# Side-chain changes in a nanobody modelled against a gamma-glutamylcyclotransferase family protein

The target, a bacterial gamma-glutamylcyclotransferase family protein, has the sequence: MPKVFVYGTLRKGESRSFLLTDCKFLGYAKAKGFLLYNVSSFPGMVPGEGEVIGEVYEIPESLLEKLDKVEDVPNLFRRELIEVVLEDGIGILAYVYLYNKKVDNKLLIPSGDWKDVSKF

The starting nanobody, numbered sequentially along its chain, is: QVQLVESGGGSVQAGGSLRLSCAASGKTSSIKVMGWFRQAPGKEREGVAALITSNGRTYYADSVKGRFTVSLDNAKNTVYLQMNSLKPEDTALYYCAALTDPSGAISKPEAYGYWGQGTQVTVSA

Folding the sequences together gives this model.
Amino acid sequence: MPKVFVYGTLRKGESRSFLLTDCKFLGYAKAKGFLLYNVSSFPGMVPGEGEVIGEVYEIPESLLEKLDKVEDVPNLFRRELIEVVLEDGIGILAYVYLYNKKVDNKLLIPSGDWKDVSKF
Amino acid sequence: QVQLVESGGGSVQAGGSLRLSCAASGKTSSIKVMGWFRQAPGKEREGVAALITSNGRTYYADSVKGRFTVSLDNAKNTVYLQMNSLKPEDTALYYCAALTDPSGAISKPEAYGYWGQGTQVTVSA
Repeated sequence: MPKVFVYGTLRKGESRSFLLTDCKFLGYAKAKGFLLYNVSSFPGMVPGEGEVIGEVYEIPESLLEKLDKVEDVPNLFRRELIEVVLEDGIGILAYVYLYNKKVDNKLLIPSGDWKDVSKF
Repeated sequence: QVQLVESGGGSVQAGGSLRLSCAASGKTSSIKVMGWFRQAPGKEREGVAALITSNGRTYYADSVKGRFTVSLDNAKNTVYLQMNSLKPEDTALYYCAALTDPSGAISKPEAYGYWGQGTQVTVSA
């Protein structure tokens, strides 16, 4: 079954988390070599010298195709395969939705963690 | 099934360069990762470099970062390892490996289902 690394609205407790309700949670993970930006009501992950915090789920291929539509692939996001590192230090392959539009450097999320932006 | 054939090994003086090649044949569309591993006498096989075939992203062991470059020629189904600034510590049998099932760790030999026979690299002081 495909694995997906989610870092924004699909994460536990976020607005789209319901899409992953029946999926196996594999753990928290980090994606090295990426930066996280606030875009508007959602984050954008792009290549760069940084680290992004997220969650890994095992999902059916039919749901992966649905997520492509939800993420407006290939216009707003593109789906790529990357290595992410689980909390136990094991590197695994997972799909991720990388942001395809320009980001504003002033909107960098320095921690790489969307949960820091959703707090008041 | 996938077959892998390495070439390009040999002997070189410290500071020199070598380019290894790994030609893949068979069900090459099933390959998710092309990896390079090495094994020195008396040591465990260790990951050197890896390339994800769908997007070209590369990963390197810390000991070779900045000196080694992995690349892929899709038209030839061939992955290369360019080794620069070679040190005697790089002396090893070098293996090409292919990963078709990404359920394991990308840096671990156990995750790779297909292996070449290896090509010897010897770096003299």

All structures here are computed, and every effect on binding is a prediction drawn from them, not a measurement.

## 1. Arg57Phe/Ala105Thr

In the starting binder, Arg57 of CDR2 rests against target Phe34, while Ala105 of CDR3 grazes target Ile90 and Gly91. The Arg57Phe/Ala105Thr variant is predicted to bind far more strongly and becomes the parent, the design on which further changes are made.

Phe57 contacts target Phe34, Pro47, Ile82 and Leu98, whereas Thr105 only brushes target Gly91 and Ile92. An aromatic ring plausibly suits this hydrophobic patch better than a charged side chain, although the two changes are not tested separately.

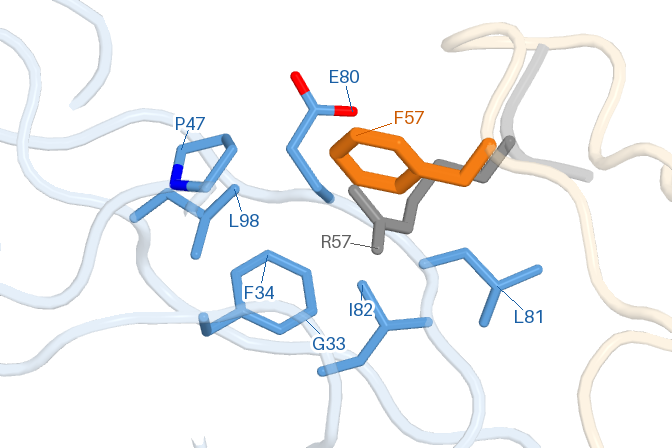
Arg57Phe beside target Phe34, Pro47, Ile82 and Leu98, with the old side chain gray, the new one orange and target residues blue. Here and below, any dashes link polar atoms that lie close in one sampled model; a bond that most other predictions lack is treated as absent in the text.

## 2. Phe57Trp/Tyr59Asp

Binder Phe57 occupies the hydrophobic patch, and Tyr59, also in CDR2, lies against target Glu83 and hydrogen-bonds to its backbone. The predicted interface is far worse than that of the parent, which is retained.

No reliable bound arrangement emerges. Tryptophan may be too large for the patch, and aspartate would replace an aromatic contact with a negative charge near target Glu83. Either could be responsible.

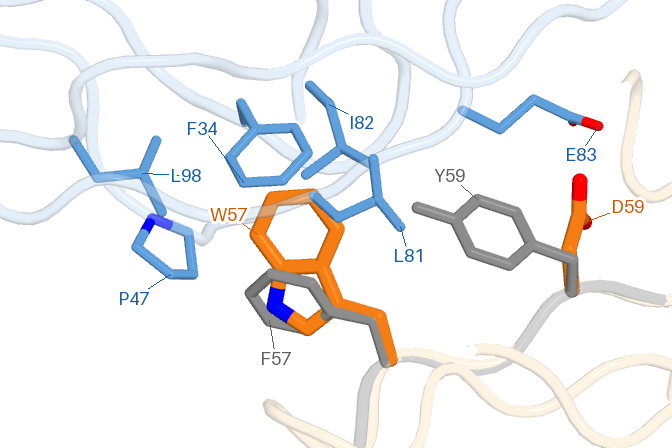
Phe57Trp/Tyr59Asp laid onto the parent's pose, near target Phe34, Pro47, Ile82 and Glu83.

## 3. Tyr59Trp/Ser103Val

Binder Tyr59 engages target Glu83, while the backbone of Ser103 in CDR3 hydrogen-bonds to target Lys3. The computed verdict is a large loss, and neither change is kept.

The variant cannot be placed on the target with confidence. Tryptophan is aromatic but lacks the tyrosine hydroxyl, and the branched valine could disturb the CDR3 backbone. The pairing leaves the cause open.

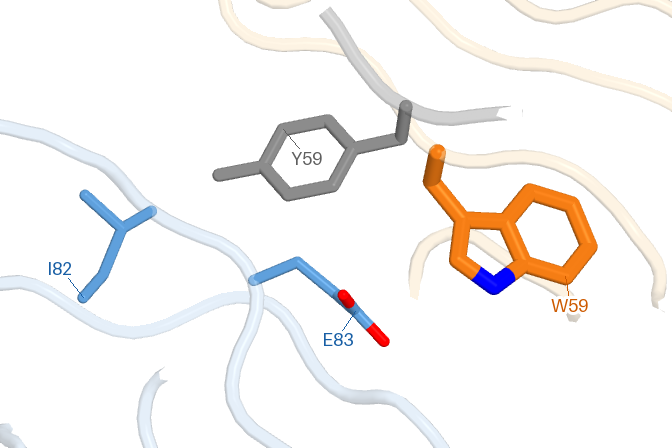
Tyr59Trp beside target Ile82 and Glu83.

## 4. Ser54Pro/Gly104Arg

Binder Ser54 in CDR2 makes only glancing contact with target Glu80, as does Gly104 in CDR3 with target Leu93. Introduced into the parent, these changes are expected to loosen binding greatly, and both are discarded.

Pro54 has no consistent partner, Arg104 still only grazes target Leu93, and binder Leu99 loses its contact with that leucine. Adding proline and removing glycine both restrict the backbone, so altered loop shape is a possible explanation.

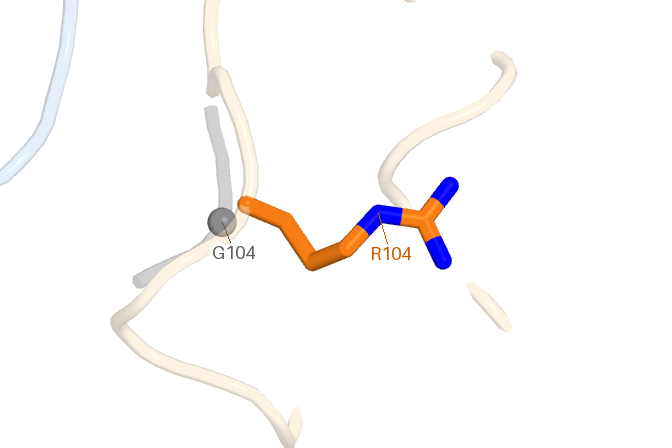
Gly104Arg, with no target residue close enough to be drawn.

## 5. Ile106Gly/Lys108Arg

In the binder's CDR3, Ile106 sits against target Glu83 and Leu93, and Lys108 has no persistent contact. With both changes included, the binder is predicted to track the parent closely, so the parent stays.

Gly106 lightly touches target Glu83, Gly91, Ile92 and Leu93, and Arg108 just reaches target Ile90. These faint contacts do not clearly explain why the loss of the isoleucine side chain is tolerated.

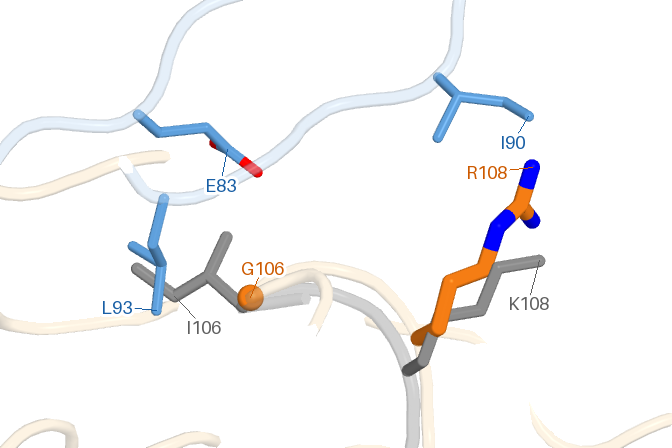
Ile106Gly/Lys108Arg near target Glu83, Ile90 and Leu93.

## 6. Phe57Arg/Ile106Ser

This variant restores the original arginine where binder Phe57 meets the hydrophobic patch, and puts serine where Ile106 meets target Glu83 and Leu93. It behaves in the model as a weaker binder and is set aside.

Arg57 keeps only target Phe34, giving up Pro47, Ile82 and Leu98. Ser106 still contacts target Leu93 and hydrogen-bonds to Glu83. Reduced coverage of the patch is a likely cause, consistent with the first variant, but the serine may also contribute.

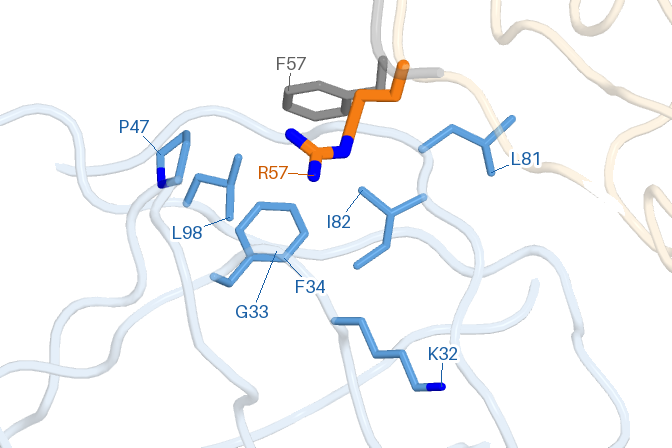
Phe57Arg beside target Phe34, Pro47, Ile82 and Leu98.

## 7. Ile52Lys/Pro102Gln

Binder Ile52 in CDR2 lies against target Leu81 and Ile82, and Pro102 in CDR3 also contacts Leu81. The variant probably binds much less strongly, and the parent is unchanged.

Modelling yields no dependable complex. Both changes bring polar groups to a nonpolar surface, and burying the lysine charge could be especially costly, though their effects cannot be separated.

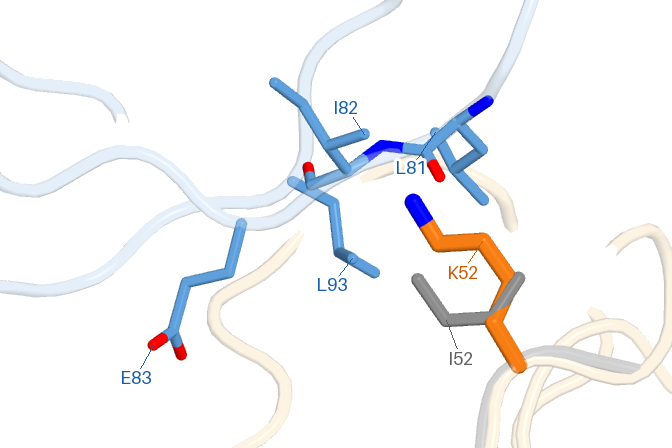
Ile52Lys laid onto the parent's pose, near target Leu81, Ile82, Glu83 and Leu93.

## 8. Lys32Tyr

Binder Lys32, in CDR1, makes no lasting contact with the target. The computed interface with tyrosine here is about as good as the parent's, and the change is not adopted.

Tyr32 does settle against target Leu81. Since binder Ile52 and Pro102 already contact that leucine, further coverage may add little.

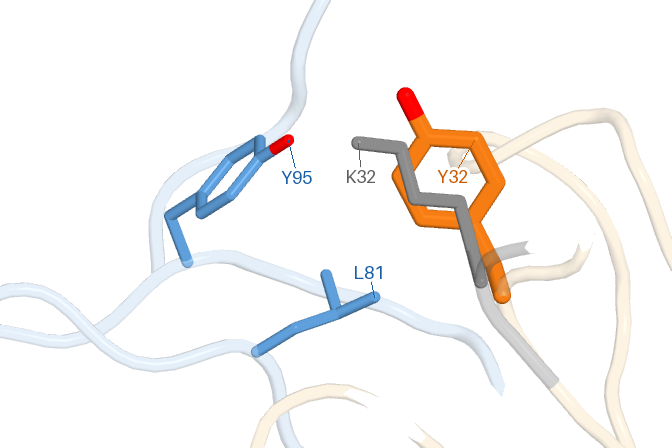
Lys32Tyr beside target Leu81 and Tyr95.

## 9. Ser54Arg

Binder Ser54 only skims target Glu80. The predicted result of placing arginine here is a large loss, so the serine remains.

Arg54 brushes target Arg79 and Glu80 without forming a salt bridge, and these contacts do not account for so large an effect. Repulsion from target Arg79 is conceivable, but a CDR2 loop that needs a small, adaptable residue here would also fit the earlier proline variant.

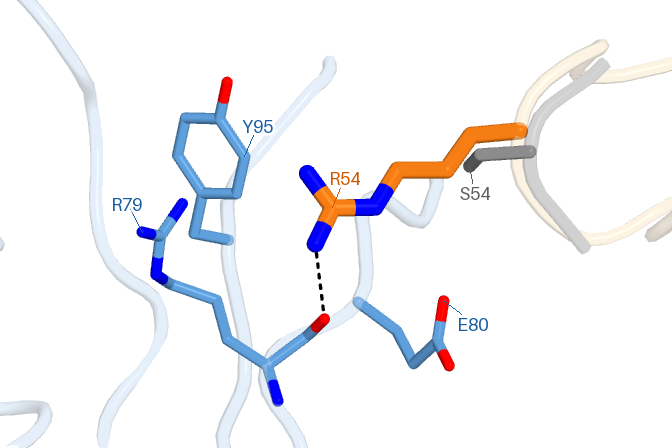
Ser54Arg near target Arg79, Glu80 and Tyr95.

## 10. Ser107Arg

Binder Ser107, in CDR3, is in marginal contact with target Glu83. Engineered into the parent, arginine is predicted to tighten binding, and this variant becomes the new parent.

Arg107 lies against target Glu83 and forms a salt bridge with it. The gain belongs to this single change and probably arises because a long, positive side chain can pair with a carboxylate that serine hardly reaches.

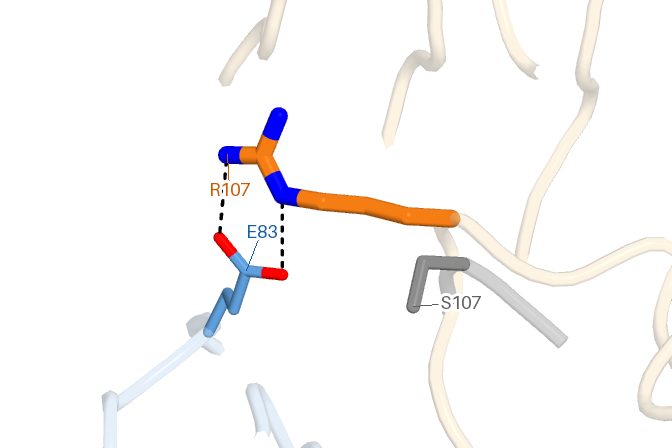
Ser107Arg beside target Glu83.

## 11. Asn55Asp/Thr105Asp

Binder Asn55 in CDR2 hydrogen-bonds to target Glu80 and to the backbone of Leu81, while Thr105 grazes target Ile90 and Gly91. Carrying both aspartates, the binder is expected to fall far short of the parent, and neither is retained.

No convincing binding mode is found. Asp55 would lose the amide hydrogen-bond donor and face the like charge of target Glu80, while Asp105 would bring charge to a largely nonpolar stretch. Either or both may explain the result.

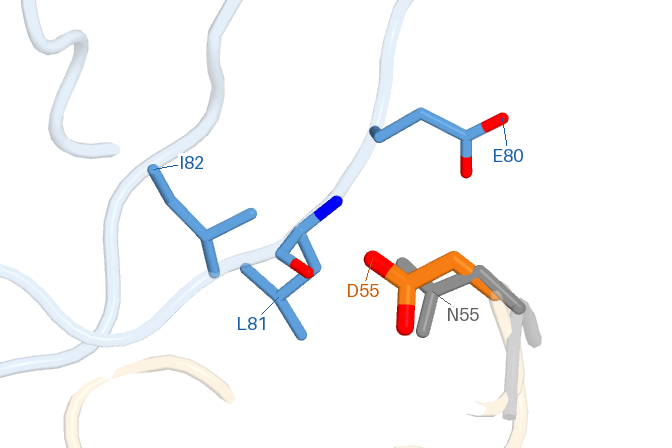
Asn55Asp laid onto the parent's pose, near target Glu80, Leu81 and Ile82.

## 12. Ser30Asp/Ile106Leu

Binder Ser30 in CDR1 has no regular target partner, and Ile106 contacts target Glu83 and Leu93. The variant is modelled as an improved binder, and both changes pass into the new parent.

Asp30 makes no stable contact, and Leu106 keeps the partners of the isoleucine. Elsewhere, binder Pro102 now rests on target Leu81 and Thr105 on target Ile92. Leucine may seat CDR3 more snugly, although an indirect effect of Asp30 cannot be excluded.

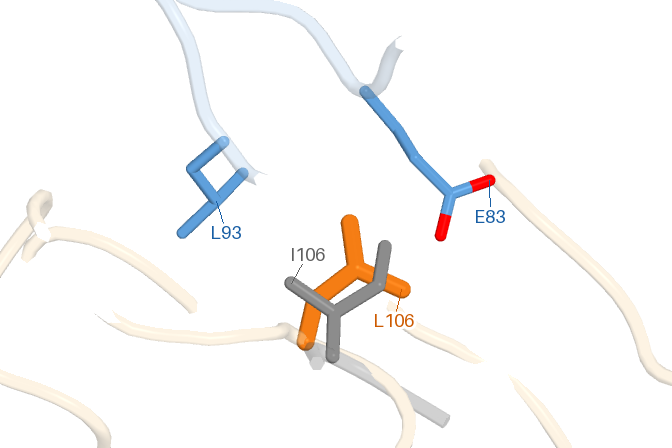
Ile106Leu beside target Glu83 and Leu93.

## 13. Pro102Asn/Arg107Leu

Binder Pro102 contacts target Leu81, and Arg107 supplies the salt bridge to target Glu83. This variant probably binds far more weakly than the parent and is not carried forward.

Leu107 has no steady partner, and Asn102 shifts to target Leu93. Binder Thr105 gains a hydrogen bond to the backbone of target Gly91, and the Leu106 backbone gains one to target Glu83. However, binder Leu99 leaves target Leu93, Ser103 loses its bond to target Lys3, and Gly104 loses a backbone-to-backbone bond with target Leu93. The missing salt bridge and the rearranged CDR3 plausibly outweigh the new bonds.

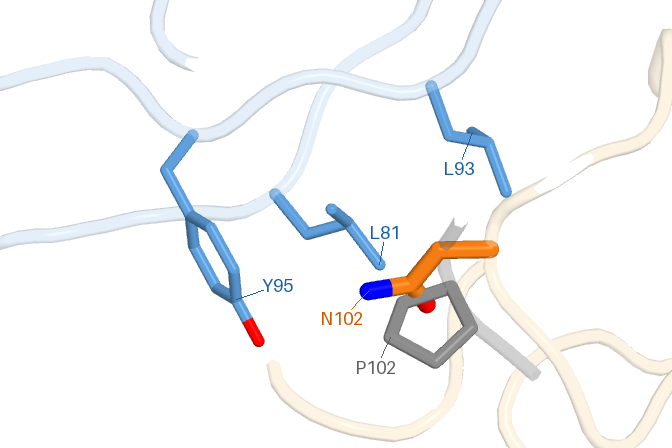
Pro102Asn near target Leu81, Leu93 and Tyr95.

## 14. Gly104Pro

Binder Gly104 shares a backbone-to-backbone hydrogen bond with target Leu93. With proline here, the predicted interface is worse than the parent's, so glycine stays.

The bond itself survives, but neighbouring contacts are lost: binder Leu99 with target Leu93, Pro102 with target Leu81, and Ser103 with target Lys3. The Arg104 variant also loses the Leu99 contact, suggesting that glycine permits a loop shape that positions its neighbours.

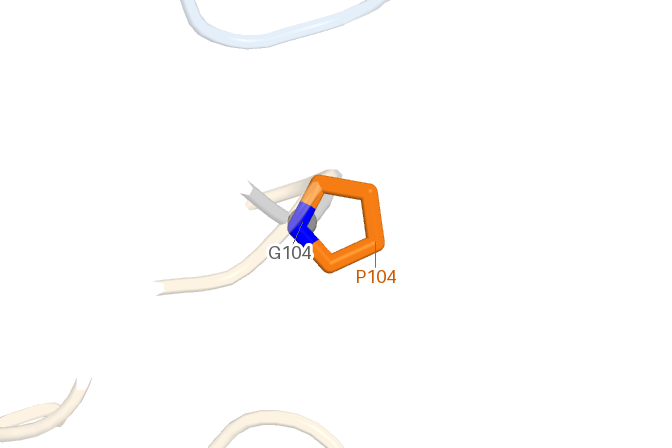
Gly104Pro, with no target residue near enough to appear.

## 15. Leu106Val

Binder Leu106 lies against target Glu83 and Leu93. The computed verdict on valine is a loss, and leucine is kept.

Val106 retains both partners, but binder Gly104 loses its backbone bond to target Leu93, and Thr105 no longer rests on target Ile92. Size alone is an unlikely explanation, since glycine is tolerated in an earlier pairing. Valine, like isoleucine, branches close to the backbone and may accommodate the loop less well than leucine.

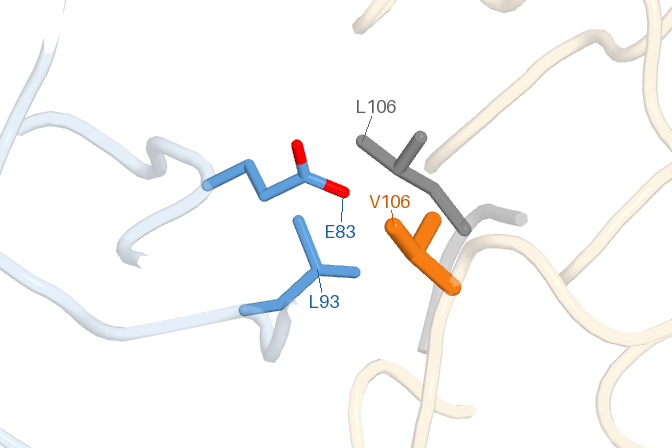
Leu106Val beside target Glu83 and Leu93.

## 16. Ile52Tyr

Binder Ile52 contacts target Leu81 and Ile82. Placed in the parent, tyrosine is predicted to weaken binding greatly, and the change is dropped.

The model finds no trustworthy placement for this variant. Since nothing else changes, position 52 itself is implicated. A bulky ring with a polar tip probably fits poorly where a compact aliphatic side chain sits.

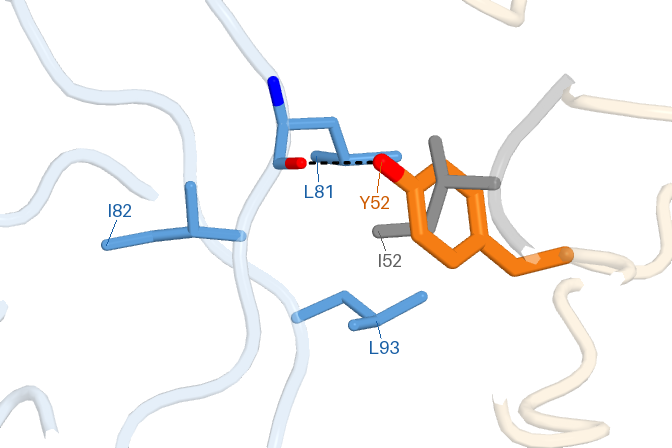
Ile52Tyr near target Leu81, Ile82 and Leu93.

## 17. Ile52Ser/Arg107Gly

Binder Ile52 covers target Leu81 and Ile82, and Arg107 pairs with target Glu83. With both replaced, the binder is expected to underperform the parent by a wide margin, and the parent stands.

The bound position is too uncertain for contacts to be assigned. Serine would offer little hydrophobic surface and glycine cannot form the salt bridge, so two supports are probably removed at once.

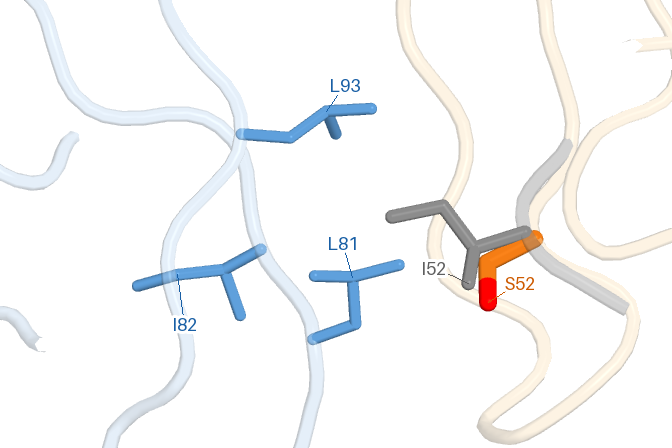
Ile52Ser laid onto the parent's pose, near target Leu81, Ile82 and Leu93.

## The resulting design and the preferences of the target

The best design is variant 12, which carries Ser30Asp/Arg57Phe/Ala105Thr/Ile106Leu/Ser107Arg. It has a confidently modelled interface and is predicted to bind far better than the starting nanobody.

Its sequence is: QVQLVESGGGSVQAGGSLRLSCAASGKTSDIKVMGWFRQAPGKEREGVAALITSNGFTYYADSVKGRFTVSLDNAKNTVYLQMNSLKPEDTALYYCAALTDPSGTLRKPEAYGYWGQGTQVTVSA

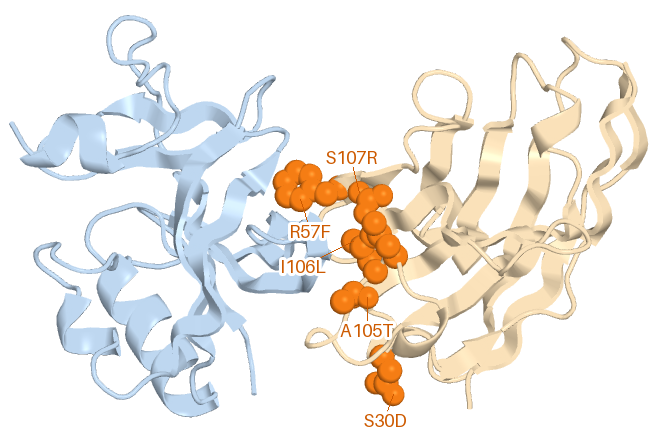
The whole final complex, with the target pale blue, the binder pale orange and the side chains that differ from the start as orange spheres.

The predictions favor a binder that covers hydrophobic residues on the target's strands and pairs with the polar groups beside them. In CDR2, they favor phenylalanine at 57 for target Phe34, Pro47, Ile82 and Leu98, and compact, nonpolar isoleucine at 52 for target Leu81 and Ile82. Binder Asn55 hydrogen-bonds to target Glu80 and the Leu81 backbone, and Tyr59 to the Glu83 backbone, though both are tested only alongside other changes.

In CDR3, the predictions favor a long, positive side chain at 107 for target Glu83, leucine at 106 against target Glu83 and Leu93, and glycine at 104. This loop also holds binder Leu99 on target Leu93, Pro102 on target Leu81 and Thr105 on target Gly91 and Ile92, with backbone bonds from Ser103 to target Lys3 and from Gly104 to target Leu93.

The clearest changes to avoid in the binder are tyrosine at 52, arginine at 54, proline at 104 and valine at 106. Paired changes also argue, less directly, against polar residues at 52 and 102, acidic residues facing target Glu80 or Glu83, tryptophan at 57 or 59, and removal of Arg107. An added contact alone does not ensure a predicted gain, particularly when existing CDR3 contacts are displaced.